# Antibody contacts on a bacterial PRC-barrel protein

Target, a bacterial PRC-barrel domain-containing protein: MRFCEFQDKEVINACDCCKLGYVVDLIIDECSGCIEAVIVPKCGKFCGLFSDGSEYVIPFKCIKRIGPDIILVEIHEER

Starting antibody Fv: VH: QVQLQQSGPELVKPGASVKISCKASGYTFTDNPYNWVKQRPGQGLEWIGRINPKNGNINYSEKFKGKATLTADKSSSTAYMHLSSLTSVDSAVYFCARDLVIRGPGVRMGYWGQGTSVTVSS VL: DILLTQSPAILSVSPGERVSLSCRASQSVGYALHWYQQRTNGSPRPLIKYKSILNSGIPSRFSGSGSGTDFTLNINSVESEDIADYFCQQAYDYPLTFGAGTKLELK

Predicted starting complex, target first:
Amino acid sequence: MRFCEFQDKEVINACDCCKLGYVVDLIIDECSGCIEAVIVPKCGKFCGLFSDGSEYVIPFKCIKRIGPDIILVEIHEER
Amino acid sequence: QVQLQQSGPELVKPGASVKISCKASGYTFTDNPYNWVKQRPGQGLEWIGRINPKNGNINYSEKFKGKATLTADKSSSTAYMHLSSLTSVDSAVYFCARDLVIRGPGVRMGYWGQGTSVTVSS
Amino acid sequence: DILLTQSPAILSVSPGERVSLSCRASQSVGYALHWYQQRTNGSPRPLIKYKSILNSGIPSRFSGSGSGTDFTLNINSVESEDIADYFCQQAYDYPLTFGAGTKLELK
Repeated sequence: MRFCEFQDKEVINACDCCKLGYVVDLIIDECSGCIEAVIVPKCGKFCGLFSDGSEYVIPFKCIKRIGPDIILVEIHEER
Repeated sequence: QVQLQQSGPELVKPGASVKISCKASGYTFTDNPYNWVKQRPGQGLEWIGRINPKNGNINYSEKFKGKATLTADKSSSTAYMHLSSLTSVDSAVYFCARDLVIRGPGVRMGYWGQGTSVTVSS
Repeated sequence: DILLTQSPAILSVSPGERVSLSCRASQSVGYALHWYQQRTNGSPRPLIKYKSILNSGIPSRFSGSGSGTDFTLNINSVESEDIADYFCQQAYDYPLTFGAGTKLELK
């Protein structure tokens, strides 16, 4: 799977069924080369013009399923 | 643009209390948590606590429990910090800061208020 | 509590020099390490998120690196506007903690 194909999938949180958006960036461990987390900006299609920079940070281990059109994740409300 | 406007400087006597305000504009107040940070002259930054206006959850640094009380008023888009029983060690600049991580690990303070100076004089 | 130790405490430089600022954590903080700039009488300004990602609007002369416990902020050609205090912050565990800072000043 190419990264551009990964970015075209909608991220959905199983915990509350919310559509979180699309992956725009990765956090990579430089020592191992492993992906540690993915970054999903809060905004919809036009948020880039008016975004406040809010984002979801999804640890890679929280990705439960990568489907044809959807990335299913499991993230909980922080305390 | 996103702005956090804090209340003005406070000069108070030992034993008094102060309530610092942090008014948010340019975005939806309840979408993000807010942090409070203390800075004394020549000292580093100390995290006081974090409030989430959406659900009312609050996390305090243990060092500031009993000293600081965090509240939020959704109708005025304003976060507040109440500091009680002030002494000279409480003299500092206090910042509010908007957290940009809505969900996930890591608090990242993306927007900061201008700071509120509190001076406790004997 | 996770202690962040920044070194040097003060760094005197000339414009155009390359500088490196260190932040060492007392335990691993993973990728949850951020950098801030604070000018005299100013508020902290976000520079680097998640050890190495530049915040929006930050000049490319700034870069970050590191992993786990050892982190570095680099400025590859210091400009006069870069004179400030620089703080690292961990967000791995509560309480959130900051380093004591590095003061960058002109010779």

## The site

The site centred on the target's Glu55–Pro59 strand, whose backbone paired with the antibody's CDR-H3 loop. The light chain covered a hydrophobic patch of target Ile27, Ile39 and Val57, and charged residues ringed the area. All structures and binding effects here were computed, and none was measured.

Numbering runs sequentially along each chain. Antibody residues are marked heavy-chain or light-chain, and unmarked residues belong to the target. Each candidate was compared with the parent sequence, the best design up to that point.

## The central strand and its flanks

Light-chain Y31M/I53D was expected to make little difference, so the parent sequence stayed. In CDR-L1, light-chain Tyr31 had packed against Ile27, Glu36 and Ala37, whereas methionine reached only Ile27. Light-chain Asp53 put a negative charge near Asp25. Both changes looked unfavourable, and the contacts did not explain the tie.

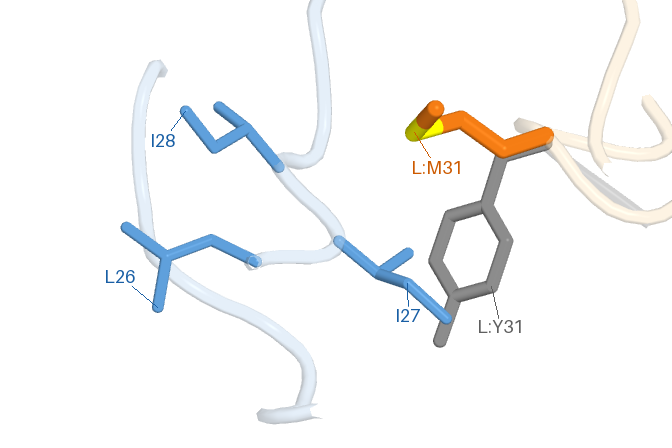
Light-chain Y31M near Leu26, Ile27 and Ile28, with the old binder laid onto the new pose, the old side chain gray, the new one orange and target residues blue. The close-ups each come from a single predicted structure, whose polar contacts are dashed; the text follows the consensus of the predictions, so the two can differ.

Heavy-chain I102L was expected to help and became the parent sequence. Both side chains lay against Lys42, Ser54 and Tyr56, with a backbone hydrogen bond to Glu55. Leucine branches farther from the backbone and may have fitted better, although the local contacts were unchanged. Elsewhere, heavy-chain Arg50 gained a salt bridge to Glu78.

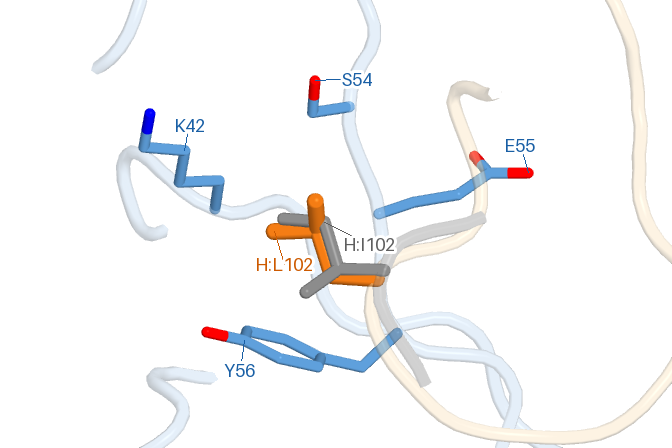
Heavy-chain I102L with Lys42, Ser54, Glu55 and Tyr56.

The next candidate, heavy-chain Y27K/L100F, was expected to hurt badly and was dropped. In CDR-H1, heavy-chain Tyr27 had rested on the Phe50–Asp52 loop and hydrogen-bonded to its backbone, but lysine found no lasting partner. Heavy-chain Phe100 kept leucine's contacts with Gly53, Ser54 and Glu55. The lost tyrosine was thus the likelier cause, though neither replacement was tried alone.

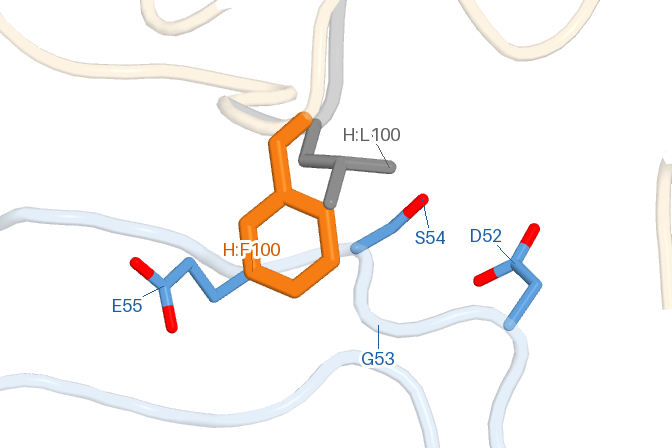
Heavy-chain L100F beside Asp52, Gly53, Ser54 and Glu55.

Heavy-chain N59Y/L102I was expected to hurt and was not kept. In CDR-H2, heavy-chain Tyr59 turned a glancing contact with Arg79 into packing and a hydrogen bond to its backbone. Heavy-chain Ile102, however, no longer packed against Lys42. The result agreed with the earlier preference for leucine and left the tyrosine's own effect uncertain.

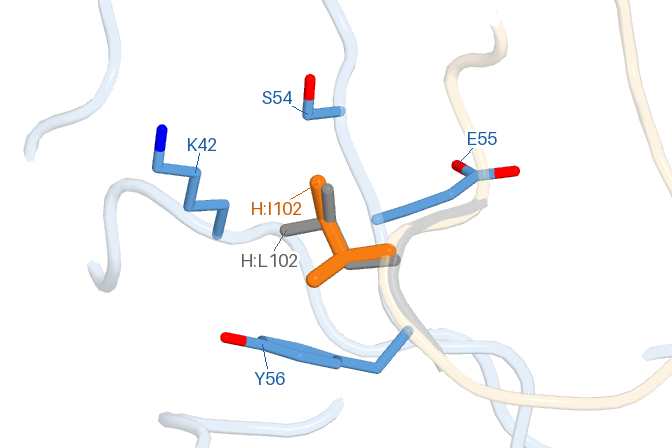
Heavy-chain L102I among Lys42, Ser54, Glu55 and Tyr56.

## Along CDR-H3

No real change was expected from heavy-chain P105V, and the parent sequence stood. Proline had packed against Pro59, while valine only brushed Val57 and Pro59. That small contact seemed dispensable in this setting.

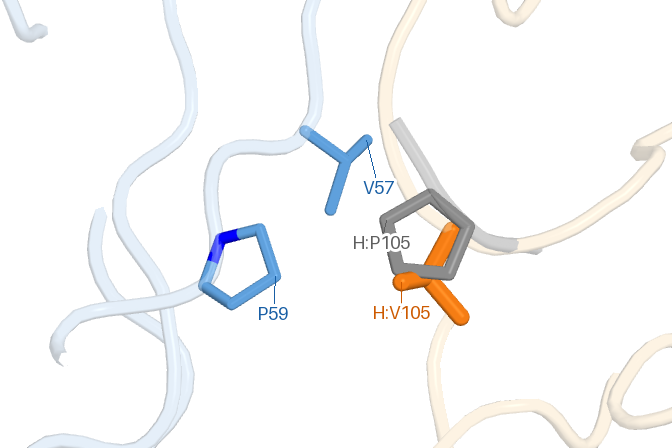
Heavy-chain P105V next to Val57 and Pro59.

Heavy-chain V101A/V107I was expected neither to help nor to hurt, and was set aside. The shorter heavy-chain Ala101 gave up packing against Val57, while light-chain Tyr31 picked up contact there, perhaps compensating. Heavy-chain Val107 had only grazed Glu78, and isoleucine made no persistent contact.

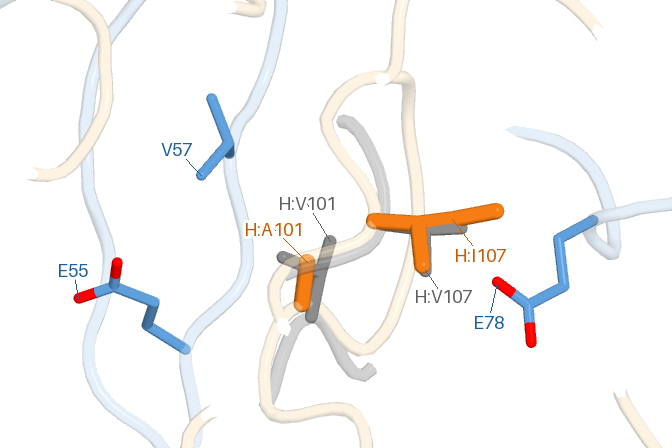
Heavy-chain V101A/V107I with Glu55, Val57 and Glu78.

Heavy-chain N32H/L102T was expected to hurt, leaving the parent sequence in place. Histidine lost the hydrogen bond from heavy-chain Asn32 to Ser54. Heavy-chain Thr102 still touched Lys42 but lost Ser54, Tyr56 and the backbone bond to Glu55. A small polar side chain probably filled this space poorly, although either replacement could have contributed.

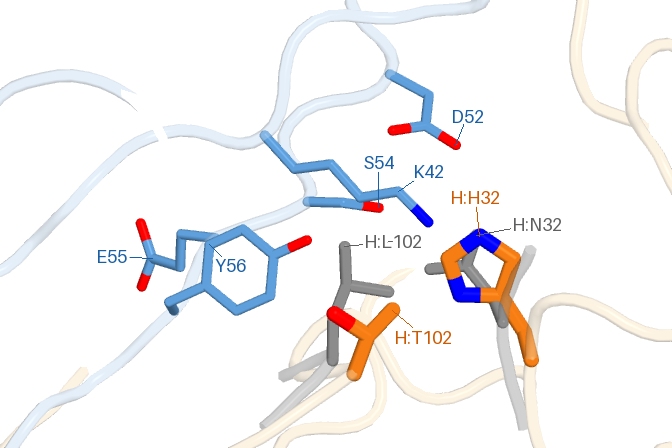
Heavy-chain N32H/L102T near Lys42, Asp52, Ser54, Glu55 and Tyr56.

Combined as heavy-chain P105V/V107I, two earlier replacements were expected to help, and both were carried forward. Heavy-chain Val105 packed against Pro59 and Arg79 and formed a backbone hydrogen bond with Val57, plausibly using the amide hydrogen that proline lacks. Heavy-chain Ile107 packed against Arg79, whose backbone bonded to heavy-chain Gly104, Gly106 and Ile107. Neither replacement had brought a gain in its earlier candidate, so they may have reshaped the loop together.

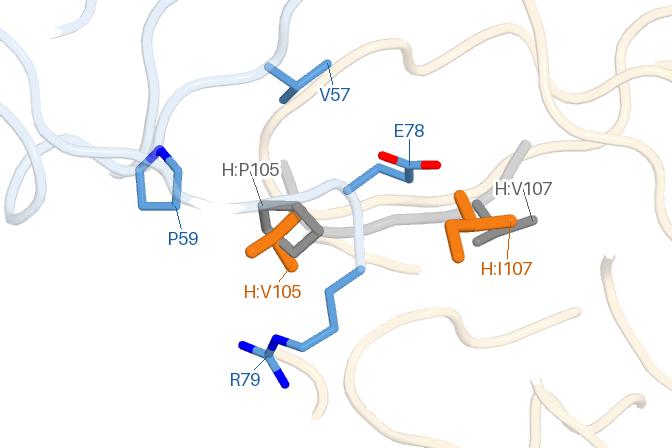
Heavy-chain P105V/V107I with Val57, Pro59, Glu78 and Arg79.

## The hydrophobic patch and adjoining strand

Light-chain I53K/A91G was expected to help and gave the next parent sequence. In CDR-L2, light-chain Ile53 had scarcely reached the target. Lysine formed a salt bridge with Asp25, hydrogen-bonded to the Leu26 backbone and lay across Ile27 and Ile39. Its long hydrocarbon stem and charged tip suited this mixed surface and probably drove the gain, though it was not tested alone. Light-chain Gly91 lost a faint contact with Arg79, and the bonds from heavy-chain Gly104 and Gly106 to Arg79 also disappeared.

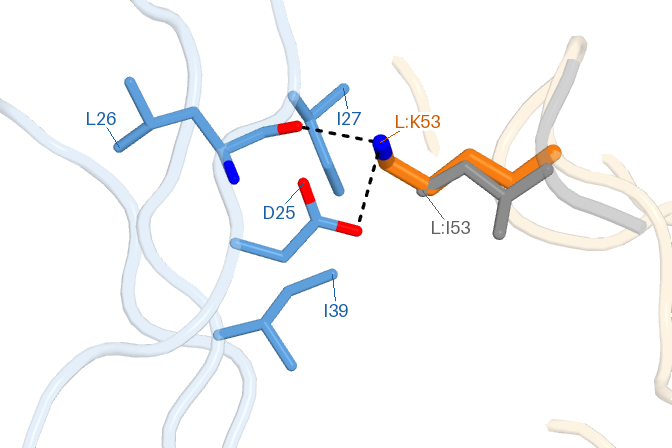
Light-chain I53K with Asp25, Leu26, Ile27 and Ile39.

Light-chain K49R/Y50I was expected to hurt severely and was discarded. Arginine preserved the salt bridge from framework light-chain Lys49 to Glu55. Light-chain Tyr50 had covered Ile27, Ile39, Glu55 and Val57 while hydrogen-bonding to Glu55, but isoleucine retained only Ile27 and Val57. Losing both the broad ring and its hydroxyl was the more plausible cause.

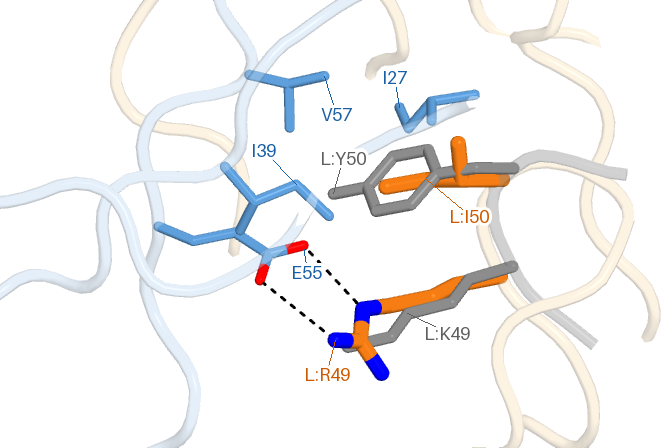
Light-chain K49R/Y50I beside Ile27, Ile39, Glu55 and Val57.

A single added methyl group, in heavy-chain G104A, was expected to hurt, so glycine stayed. Neither residue touched the target much, but with alanine, heavy-chain Arg103 and Val105 both lost their backbone bonds to Val57. Glycine probably allowed a loop conformation that kept those neighbours paired with the strand.

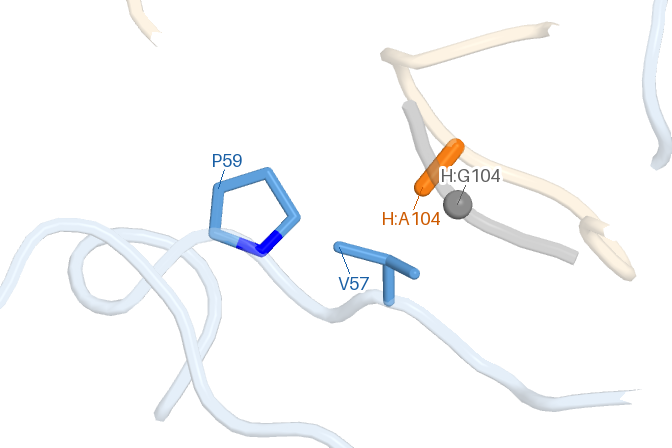
Heavy-chain G104A near Val57 and Pro59.

Heavy-chain L102E with light-chain Y31V was expected to hurt greatly and was not adopted. Heavy-chain Glu102 formed a salt bridge with Lys42 but gave up leucine's packing and backbone bond, while heavy-chain Asp31 lost its own bridge to Lys42. The new charge apparently just displaced an existing partner. The smaller light-chain Val31 also lost Ala37 and Val57, so the damage may have been shared.

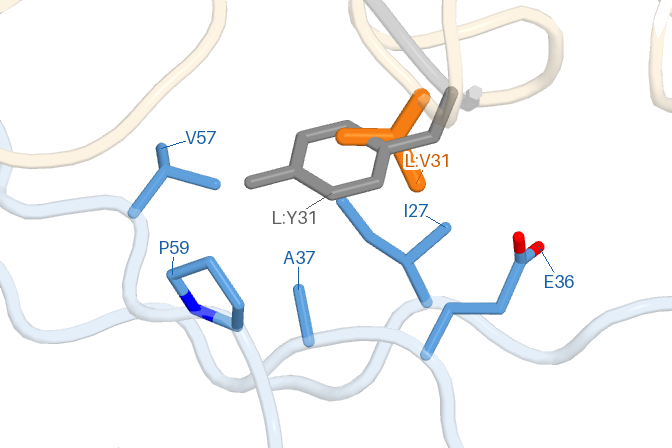
Light-chain Y31V with Ile27, Glu36, Ala37, Val57 and Pro59.

## Around the charged rim

For heavy-chain R50K/R103K, binding was expected to stay about level, and the parent sequence was retained. Heavy-chain Lys50 lost arginine's salt bridge to Glu78. Heavy-chain Lys103 kept the bridge to Asp16, the packing against Tyr56 and Ile75 and the backbone bond to Val57, and added a bridge to Glu77. Either long, positive side chain seemed to suit that position.

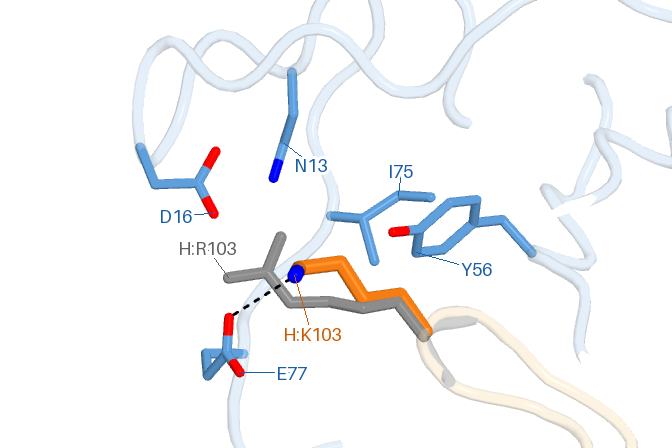
Heavy-chain R103K among Asn13, Asp16, Tyr56, Ile75 and Glu77.

Heavy-chain R108K with light-chain Y31W was expected to hurt and was passed over. Heavy-chain Lys108 failed to keep arginine's salt bridge to Glu55, perhaps for lack of reach. Light-chain Trp31 kept tyrosine's contacts and extended to Pro59, but heavy-chain Val105 lost its hold there. The larger ring may simply have competed for the same surface.

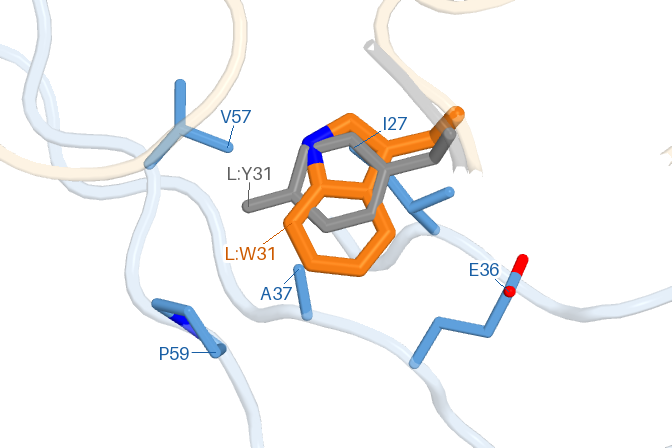
Light-chain Y31W against Ile27, Glu36, Ala37, Val57 and Pro59.

Two serines, heavy-chain N32S/R103S, were expected to hurt, and neither was kept. Heavy-chain Ser32 lost the hydrogen bond to Ser54, as histidine had. Heavy-chain Ser103 still touched Tyr56 and bonded to the Val57 backbone, but no longer reached Asp16 or Ile75. Both side chains were probably too short for their former partners.

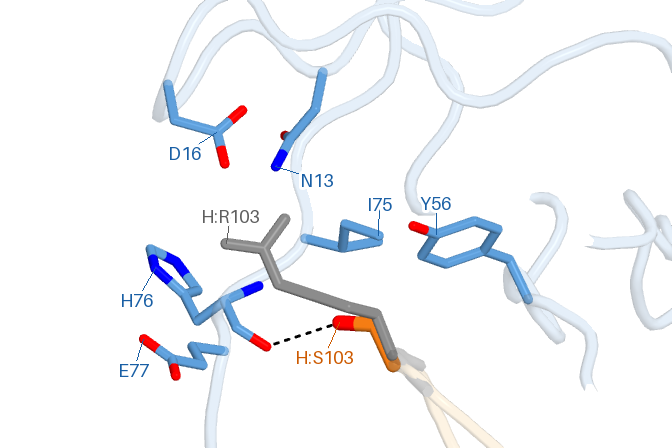
Heavy-chain R103S with Asn13, Asp16, Tyr56, Ile75, His76 and Glu77.

Heavy-chain I107S was expected to have little effect, so the parent sequence remained. By this stage, isoleucine only skimmed Glu78, and serine made no stable contact. The earlier packing against Arg79 had already gone, which may explain the tolerance.

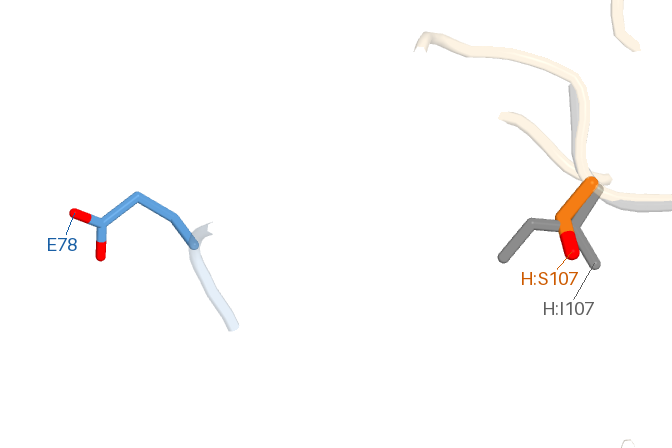
Heavy-chain I107S near Glu78.

## The whole interface

The best design carried heavy-chain I102L/P105V/V107I and light-chain I53K/A91G. It was expected to bind far better than the starting antibody, and its interface was modelled with confidence.

Final sequence: VH: QVQLQQSGPELVKPGASVKISCKASGYTFTDNPYNWVKQRPGQGLEWIGRINPKNGNINYSEKFKGKATLTADKSSSTAYMHLSSLTSVDSAVYFCARDLVLRGVGIRMGYWGQGTSVTVSS VL: DILLTQSPAILSVSPGERVSLSCRASQSVGYALHWYQQRTNGSPRPLIKYKSKLNSGIPSRFSGSGSGTDFTLNINSVESEDIADYFCQQGYDYPLTFGAGTKLELK

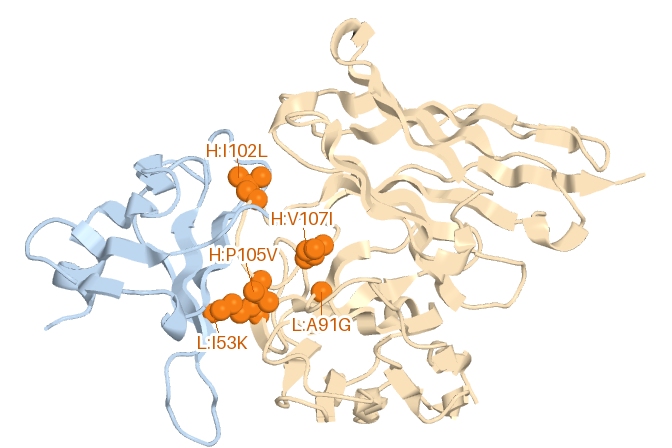
The final complex, with the target pale blue, the binder pale orange and side chains that differ from the start shown as orange spheres.

The predictions favoured a CDR-H3 paired with the target backbone at Glu55 and Val57, with leucine at heavy-chain 102 against Lys42, Ser54 and Tyr56, and glycine at heavy-chain 104. Valine at heavy-chain 105 helped only alongside isoleucine at heavy-chain 107, which later proved replaceable. Light-chain Tyr50 suited the hydrophobic patch, and heavy-chain Tyr27 and Asn32 appeared worth keeping near the Phe50–Ser54 loop.

Around that core, the predictions favoured long, positive side chains facing acidic residues: lysine at light-chain 53 for Asp25, arginine or lysine at heavy-chain 103 for Asp16, and arginine at heavy-chain 108 for Glu55. They argued against small polar or acidic residues at heavy-chain 102, removing the tyrosines at heavy-chain 27 or light-chain 50, and adding contacts that displaced existing ones. Because most of these lessons came from paired replacements, the preferences for heavy-chain Leu102 and Gly104 had the most direct support.